The starting design is a helical minibinder of 82 residues that rests its second and third helices against the target, an MSMEG_6728 family protein.

Target sequence: MQTFLPYADVIESLRVLDSRRLGKQRVEAHQILNILLGRTDTKGWRTHPAVKMWKGYTNALKKYFNESLIEWTSRGYKNNMKFEKIRGKIVFPVWFGDEGFHSAHRGNLLRKNKKFYSQFGWKDSPNLSYVWPKR

Starting binder: HESDESDEAALKRMLREKPNFARAIINSIYVEYPGFGEGSISEKRKAIISFARKRGFFRFARVISRVSDEALEEFIRIARSI

Structure prediction before any mutation:
Amino acid sequence: MQTFLPYADVIESLRVLDSRRLGKQRVEAHQILNILLGRTDTKGWRTHPAVKMWKGYTNALKKYFNESLIEWTSRGYKNNMKFEKIRGKIVFPVWFGDEGFHSAHRGNLLRKNKKFYSQFGWKDSPNLSYVWPKR
Amino acid sequence: HESDESDEAALKRMLREKPNFARAIINSIYVEYPGFGEGSISEKRKAIISFARKRGFFRFARVISRVSDEALEEFIRIARSI
Repeated sequence: MQTFLPYADVIESLRVLDSRRLGKQRVEAHQILNILLGRTDTKGWRTHPAVKMWKGYTNALKKYFNESLIEWTSRGYKNNMKFEKIRGKIVFPVWFGDEGFHSAHRGNLLRKNKKFYSQFGWKDSPNLSYVWPKR
Repeated sequence: HESDESDEAALKRMLREKPNFARAIINSIYVEYPGFGEGSISEKRKAIISFARKRGFFRFARVISRVSDEALEEFIRIARSI
């Protein structure tokens, strides 16, 4: 369960994802939302780092999810997932905009598919692990 | 071939060839912008153009800016229903 953010911008981050990563992000972002909003009986997933990093920021995660559906369909793919209603302000977590966080995500993407991601001119180290912010 | 197509024909082609994208745009606007459905057609046009430009959908934004009110109302109605 991951939410790739190569940039401090949700739309730009999703626009650069290869279609395999983008397809997974739609599903995984929805899974995190379902856990945080109490829509599932999955008690074990509440301690997962991906769930913890979005705790208290469900409107921001809804934004990420909805934008993933827009990008997905702009590429011509079919979508049966329902858009999330956002009520109130969208506040992003403190790790959003941290260059170390976004650099680690670019490095991880380069490791997963260097041929595809080399087109963006990223200089980040592909040896970085996926960063799990403590908050 | 696209240079001879009217803006209204371009919207109809989008509904035929990219129905999921058309639906995604309109459904997202209804979800994120309360009151969109209550707006005038002029207000709806501005909202769709702003939404599209923010995402780099510049050709679509241009088409939306040029079509008649009637064509835009029909586009919204169909995209919402599919």

From helix 2, the binder's N20, F21, A24 and S28 cover a target surface made of I70, T73, S74, K78 and F83. Binder F51 and F57 also meet I70, while K54 and R55 reach target I11. Binder E32 forms a salt bridge with target K63, and R55 forms one with target E67. Every structure and outcome here is a computed prediction, and none comes from an experiment.

Problem: The first step changes the binder's R66, in helix 4, to serine. What does R66S do?

Solution: It is predicted to be tolerated. Neither side chain keeps contact with the target, and the starting design remains the running best.

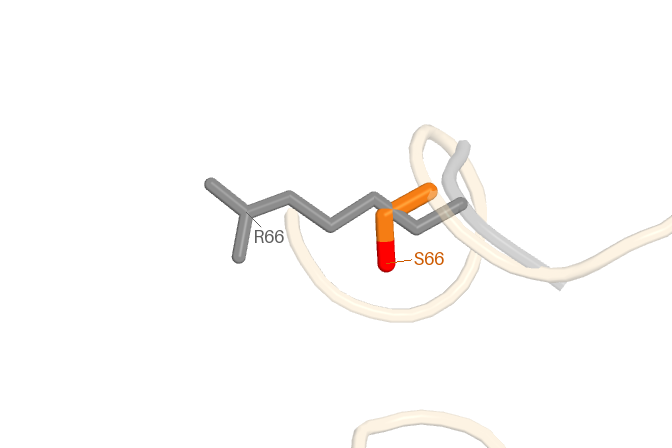
R66S, with no target residue near enough to draw; close-ups show the old side chain in gray, the new in orange and target residues in blue. The close-ups each come from a single predicted structure, whose polar contacts are dashed; some don't hold up in repeat predictions, and the text doesn't count them.

Problem: How does the binder fare with F57A, in the loop after helix 3?

Solution: Predicted affinity decreases. The phenylalanine lies against target I70 and S74, and with alanine the binder cannot be placed reliably. The ring probably supplies nonpolar cover that a methyl group cannot, so F57 stays.

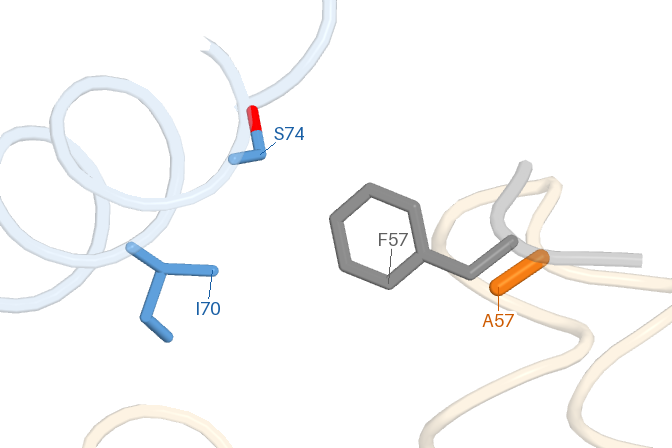
F57A with target I70 and S74.

Problem: What follows from V31K in binder helix 2?

Solution: Predicted affinity holds about level. Valine only grazes target F83 through I86, while lysine makes no lasting contact and the binder sits differently. The running best keeps valine.

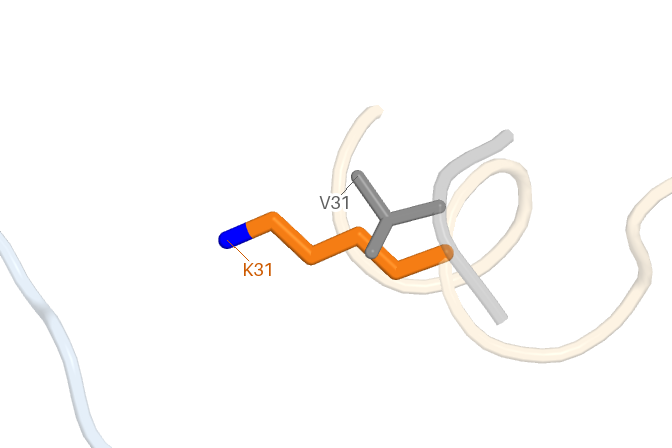
V31K, with the old binder laid onto the new pose and no target residue near enough to draw.

Problem: E32Q turns an acid in helix 2 into an amide. What is the effect?

Solution: This is a predicted gain, and it becomes the running best. Glutamate pairs with target K63 but also lies near the like-charged E67. Glutamine only brushes K63, N66, E67 and I70, and binder V31 now settles against target F83. Relief from repulsion may outweigh the lost salt bridge.

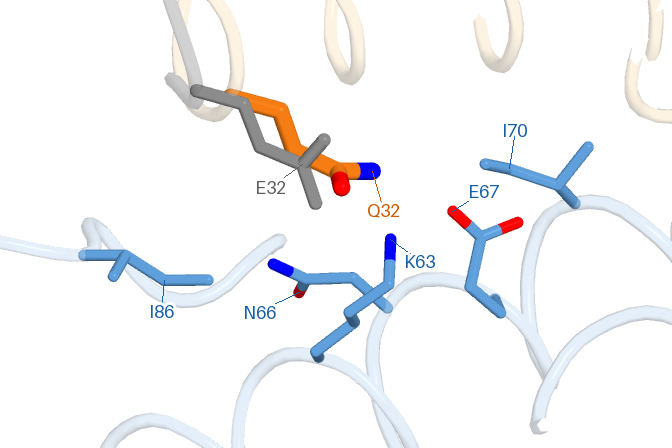
E32Q with target K63, N66, E67, I70 and I86.

Problem: What happens when F51Y adds a hydroxyl to a ring in helix 3?

Solution: The change is predicted to be very damaging, and it is dropped. Phenylalanine rests on target I70, whereas the tyrosine variant has no dependable placement. A polar tip may be hard to accommodate in this nonpolar contact.

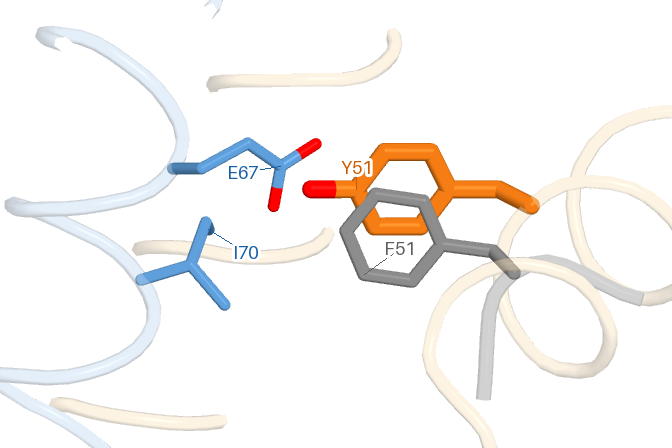
F51Y with target E67 and I70.

Problem: Does I64V, in helix 4, matter?

Solution: The prediction hardly moves. Neither residue engages the target steadily, and the running best stands.

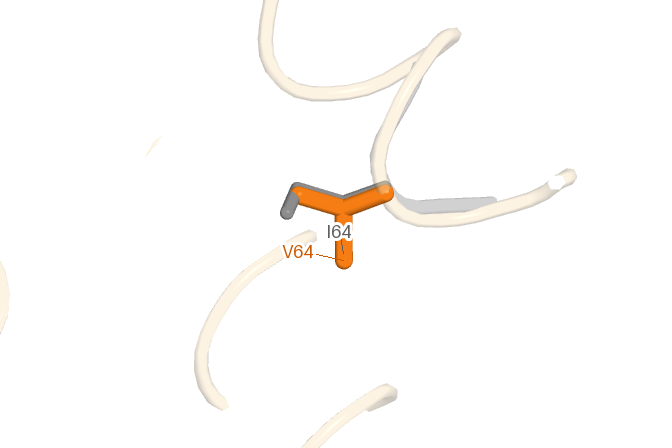
I64V, with no target residue near enough to draw.

Problem: How does S28E, in the middle of helix 2, turn out?

Solution: It brings a large predicted loss, so serine stays. Serine sits against target I70 and F83, and with glutamate no trustworthy pose emerges. A carboxylate probably suits neither these nonpolar neighbours nor the target's nearby E67.

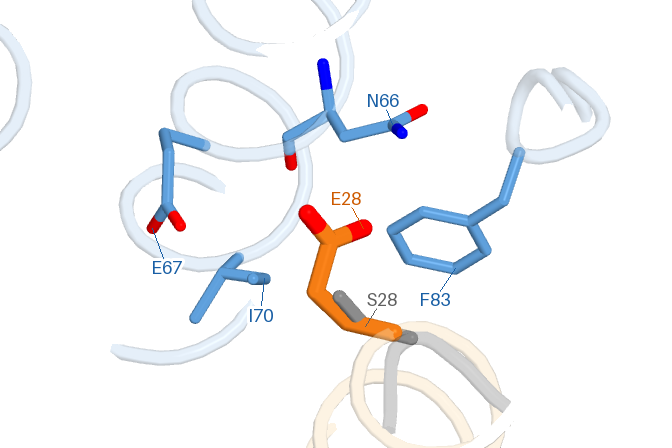
S28E laid onto the earlier design's pose, with target N66, E67, I70 and F83.

Problem: R55K exchanges one positive residue for another in helix 3. What results?

Solution: Predicted affinity decreases sharply, and the change is discarded. Arginine touches target I11 and I70 and forms a salt bridge with E67, despite lying near the positive K63. The lysine variant's placement is uncertain, which suggests that charge alone is insufficient.

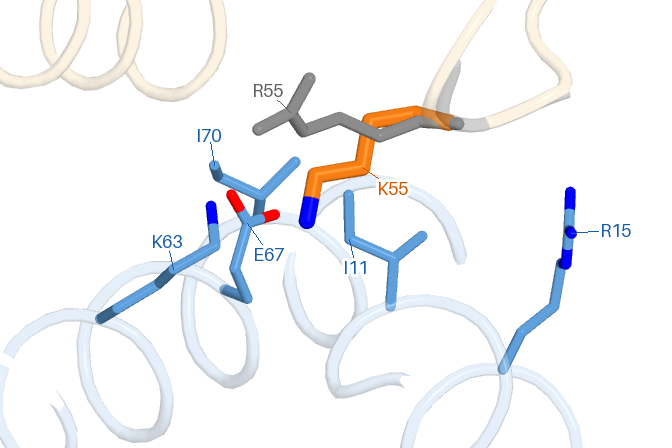
R55K laid onto the earlier design's pose, with target I11, R15, K63, E67 and I70.

Problem: And what of R55H at the same position?

Solution: Histidine is predicted to be tolerated. It lies against target I11 and E67, replaces the salt bridge with a hydrogen bond to E67, and makes a backbone hydrogen bond with R15. A flat group that donates hydrogen bonds, common to arginine and histidine, may be what counts. The running best retains arginine.

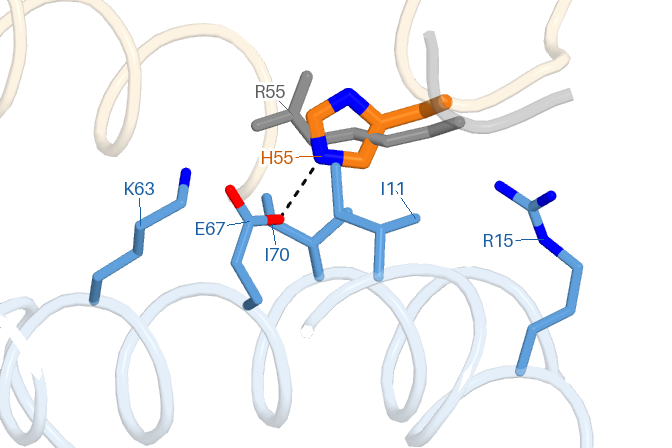
R55H with target I11, R15, K63, E67 and I70.

Problem: What does S28Y do in helix 2?

Solution: Predicted affinity increases greatly, giving a new running best. Tyrosine keeps serine's contacts with target I70 and F83 and extends to N66. Binder N20 gains contact with target Y77 and V31 makes a backbone hydrogen bond with K85, although binder K54 leaves I11. The ring probably fills space that serine leaves open, without glutamate's charge.

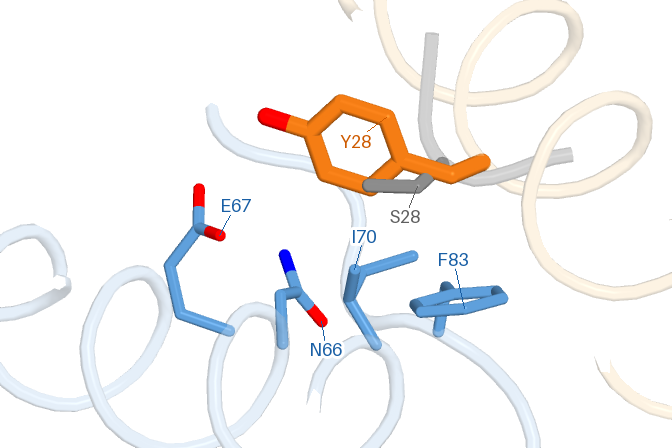
S28Y with target N66, E67, I70 and F83.

Problem: With Y28 in place, how does R55S fare?

Solution: It is predicted to be strongly damaging and is not kept. The backbone hydrogen bond with target R15 survives, but the salt bridge with E67 disappears, and binder Y28 loses contact with I70. Serine seems too short to engage E67 as arginine and histidine do.

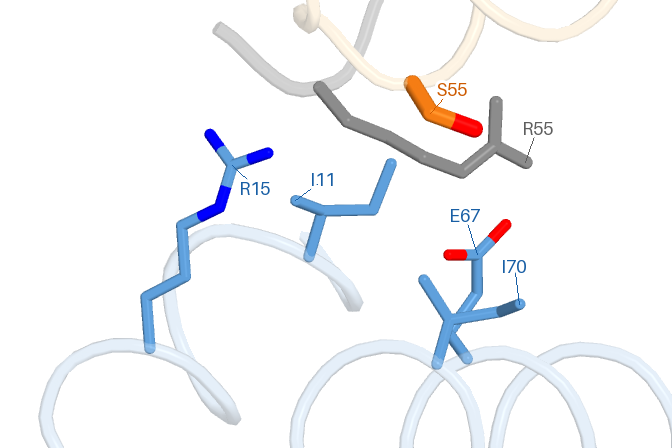
R55S with target I11, R15, E67 and I70.

Problem: What comes of P34A, in the loop after helix 2?

Solution: Predicted binding is essentially unchanged. Proline just skims target K85, and alanine has no stable contact. Binder Y28 picks up target E67 while N20 loses Y77. Proline stays in the running best.

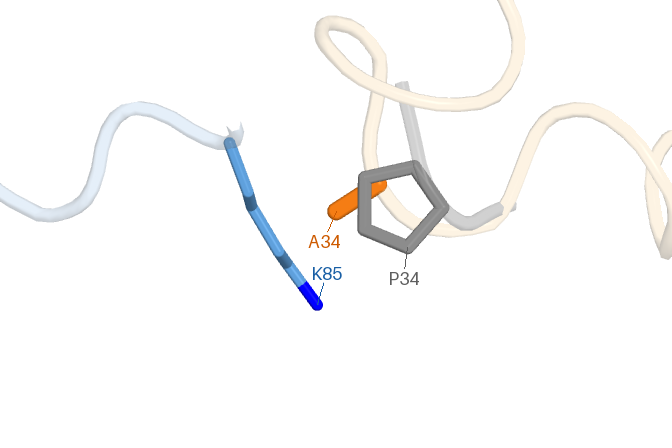
P34A with target K85.

Problem: F21H puts a polar ring in helix 2. How does it compare?

Solution: This step is predicted to be neutral. Histidine lies against target T73 and S74, as phenylalanine does, and adds hydrogen bonds to T73 and the backbone of S74. These may only repay the cost of taking a polar ring out of water. F21 is retained.

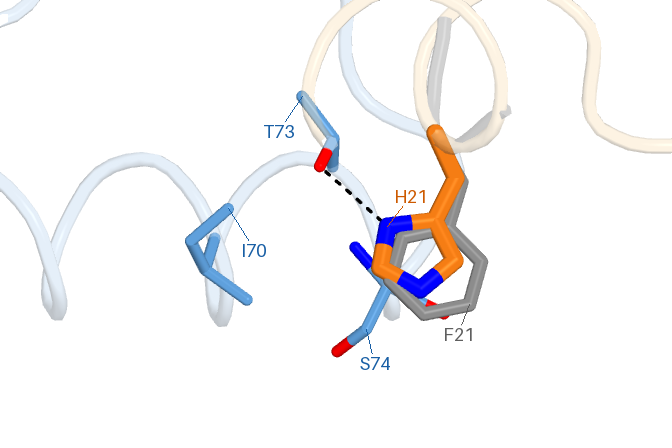
F21H with target I70, T73 and S74.

Problem: What is the effect of Q32H in helix 2?

Solution: The predicted loss is large, so glutamine remains. In the running best it hydrogen-bonds to the backbone of target E84. Histidine instead bonds to N66 and touches I86, while binder V31 loses its contacts with F83 and K85, and N20 loses Y77. The ring may disturb the fit along the target's loop.

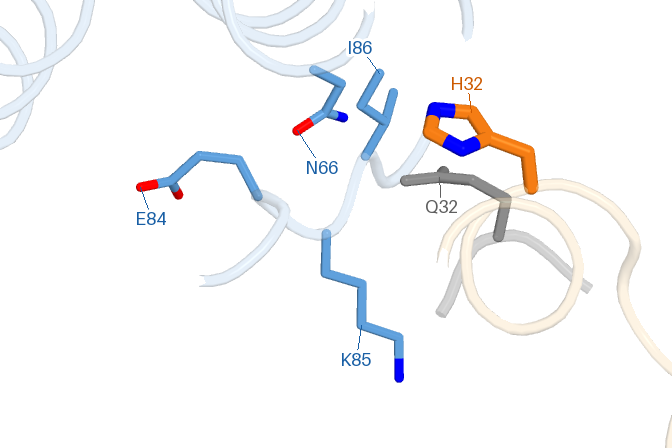
Q32H with target N66, E84, K85 and I86.

Problem: How does the binder's loop take P34D?

Solution: The change is predicted to be advantageous and joins the running best. Aspartate turns proline's glancing contact with target K85 into a salt bridge. Since alanine makes no appreciable difference, the charge pair is a likelier cause than the removal of proline.

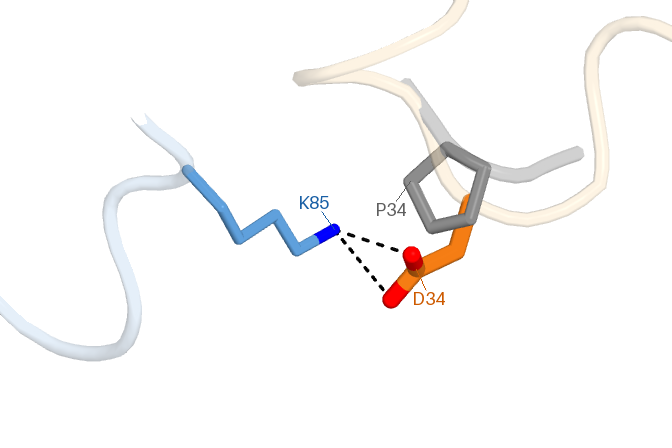
P34D with target K85.

Problem: N27Q lengthens an amide side chain in helix 2. What follows?

Solution: Predicted affinity stays much the same, and the change is not carried forward. Both residues rest on target F83. Binder N20 and R23 gain hydrogen bonds to the backbones of target G76 and N79, and R55 regains I11. The contacts do not explain why these additions bring no gain.

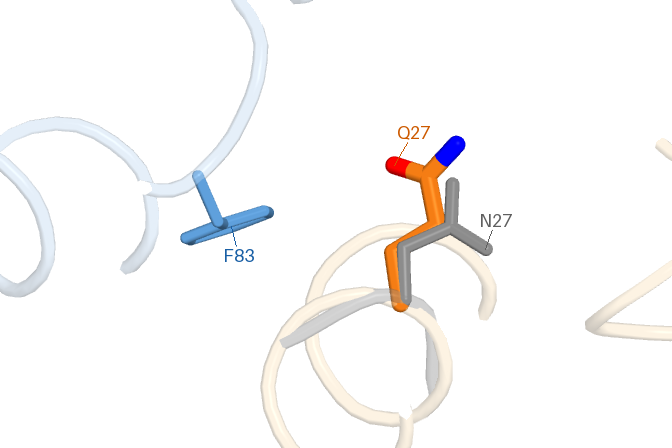
N27Q with target F83.

The best design overall carries S28Y, E32Q and P34D. It is predicted to bind far better than the start, and its interface is modelled with confidence.

Final binder: HESDESDEAALKRMLREKPNFARAIINYIYVQYDGFGEGSISEKRKAIISFARKRGFFRFARVISRVSDEALEEFIRIARSI

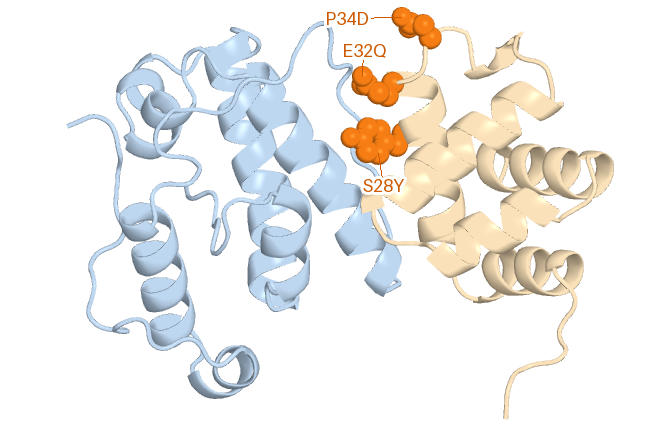
The final complex, with the target in pale blue, the binder in pale orange and the side chains that differ from the start as orange spheres.

The predictions favor a binder that covers the target's I70 and F83 with uncharged side chains. Binder Y28 spans both and, in the final design, hydrogen-bonds to E67. F51 and F57 complete the cover of I70, while A24, N27 and V31 meet F83. Further along, N20 lies against target T73, Y77 and K78, and either phenylalanine or histidine at binder position 21 suits T73 and S74.

Around this patch, the predictions favor specific polar partners: arginine or histidine at binder position 55 for target E67, aspartate at 34 for target K85, and glutamine at 32, which in the final design bonds to the backbone of target I86. They weigh against glutamate at 28, glutamate or histidine at 32, tyrosine at 51, lysine or serine at 55, and alanine at 57.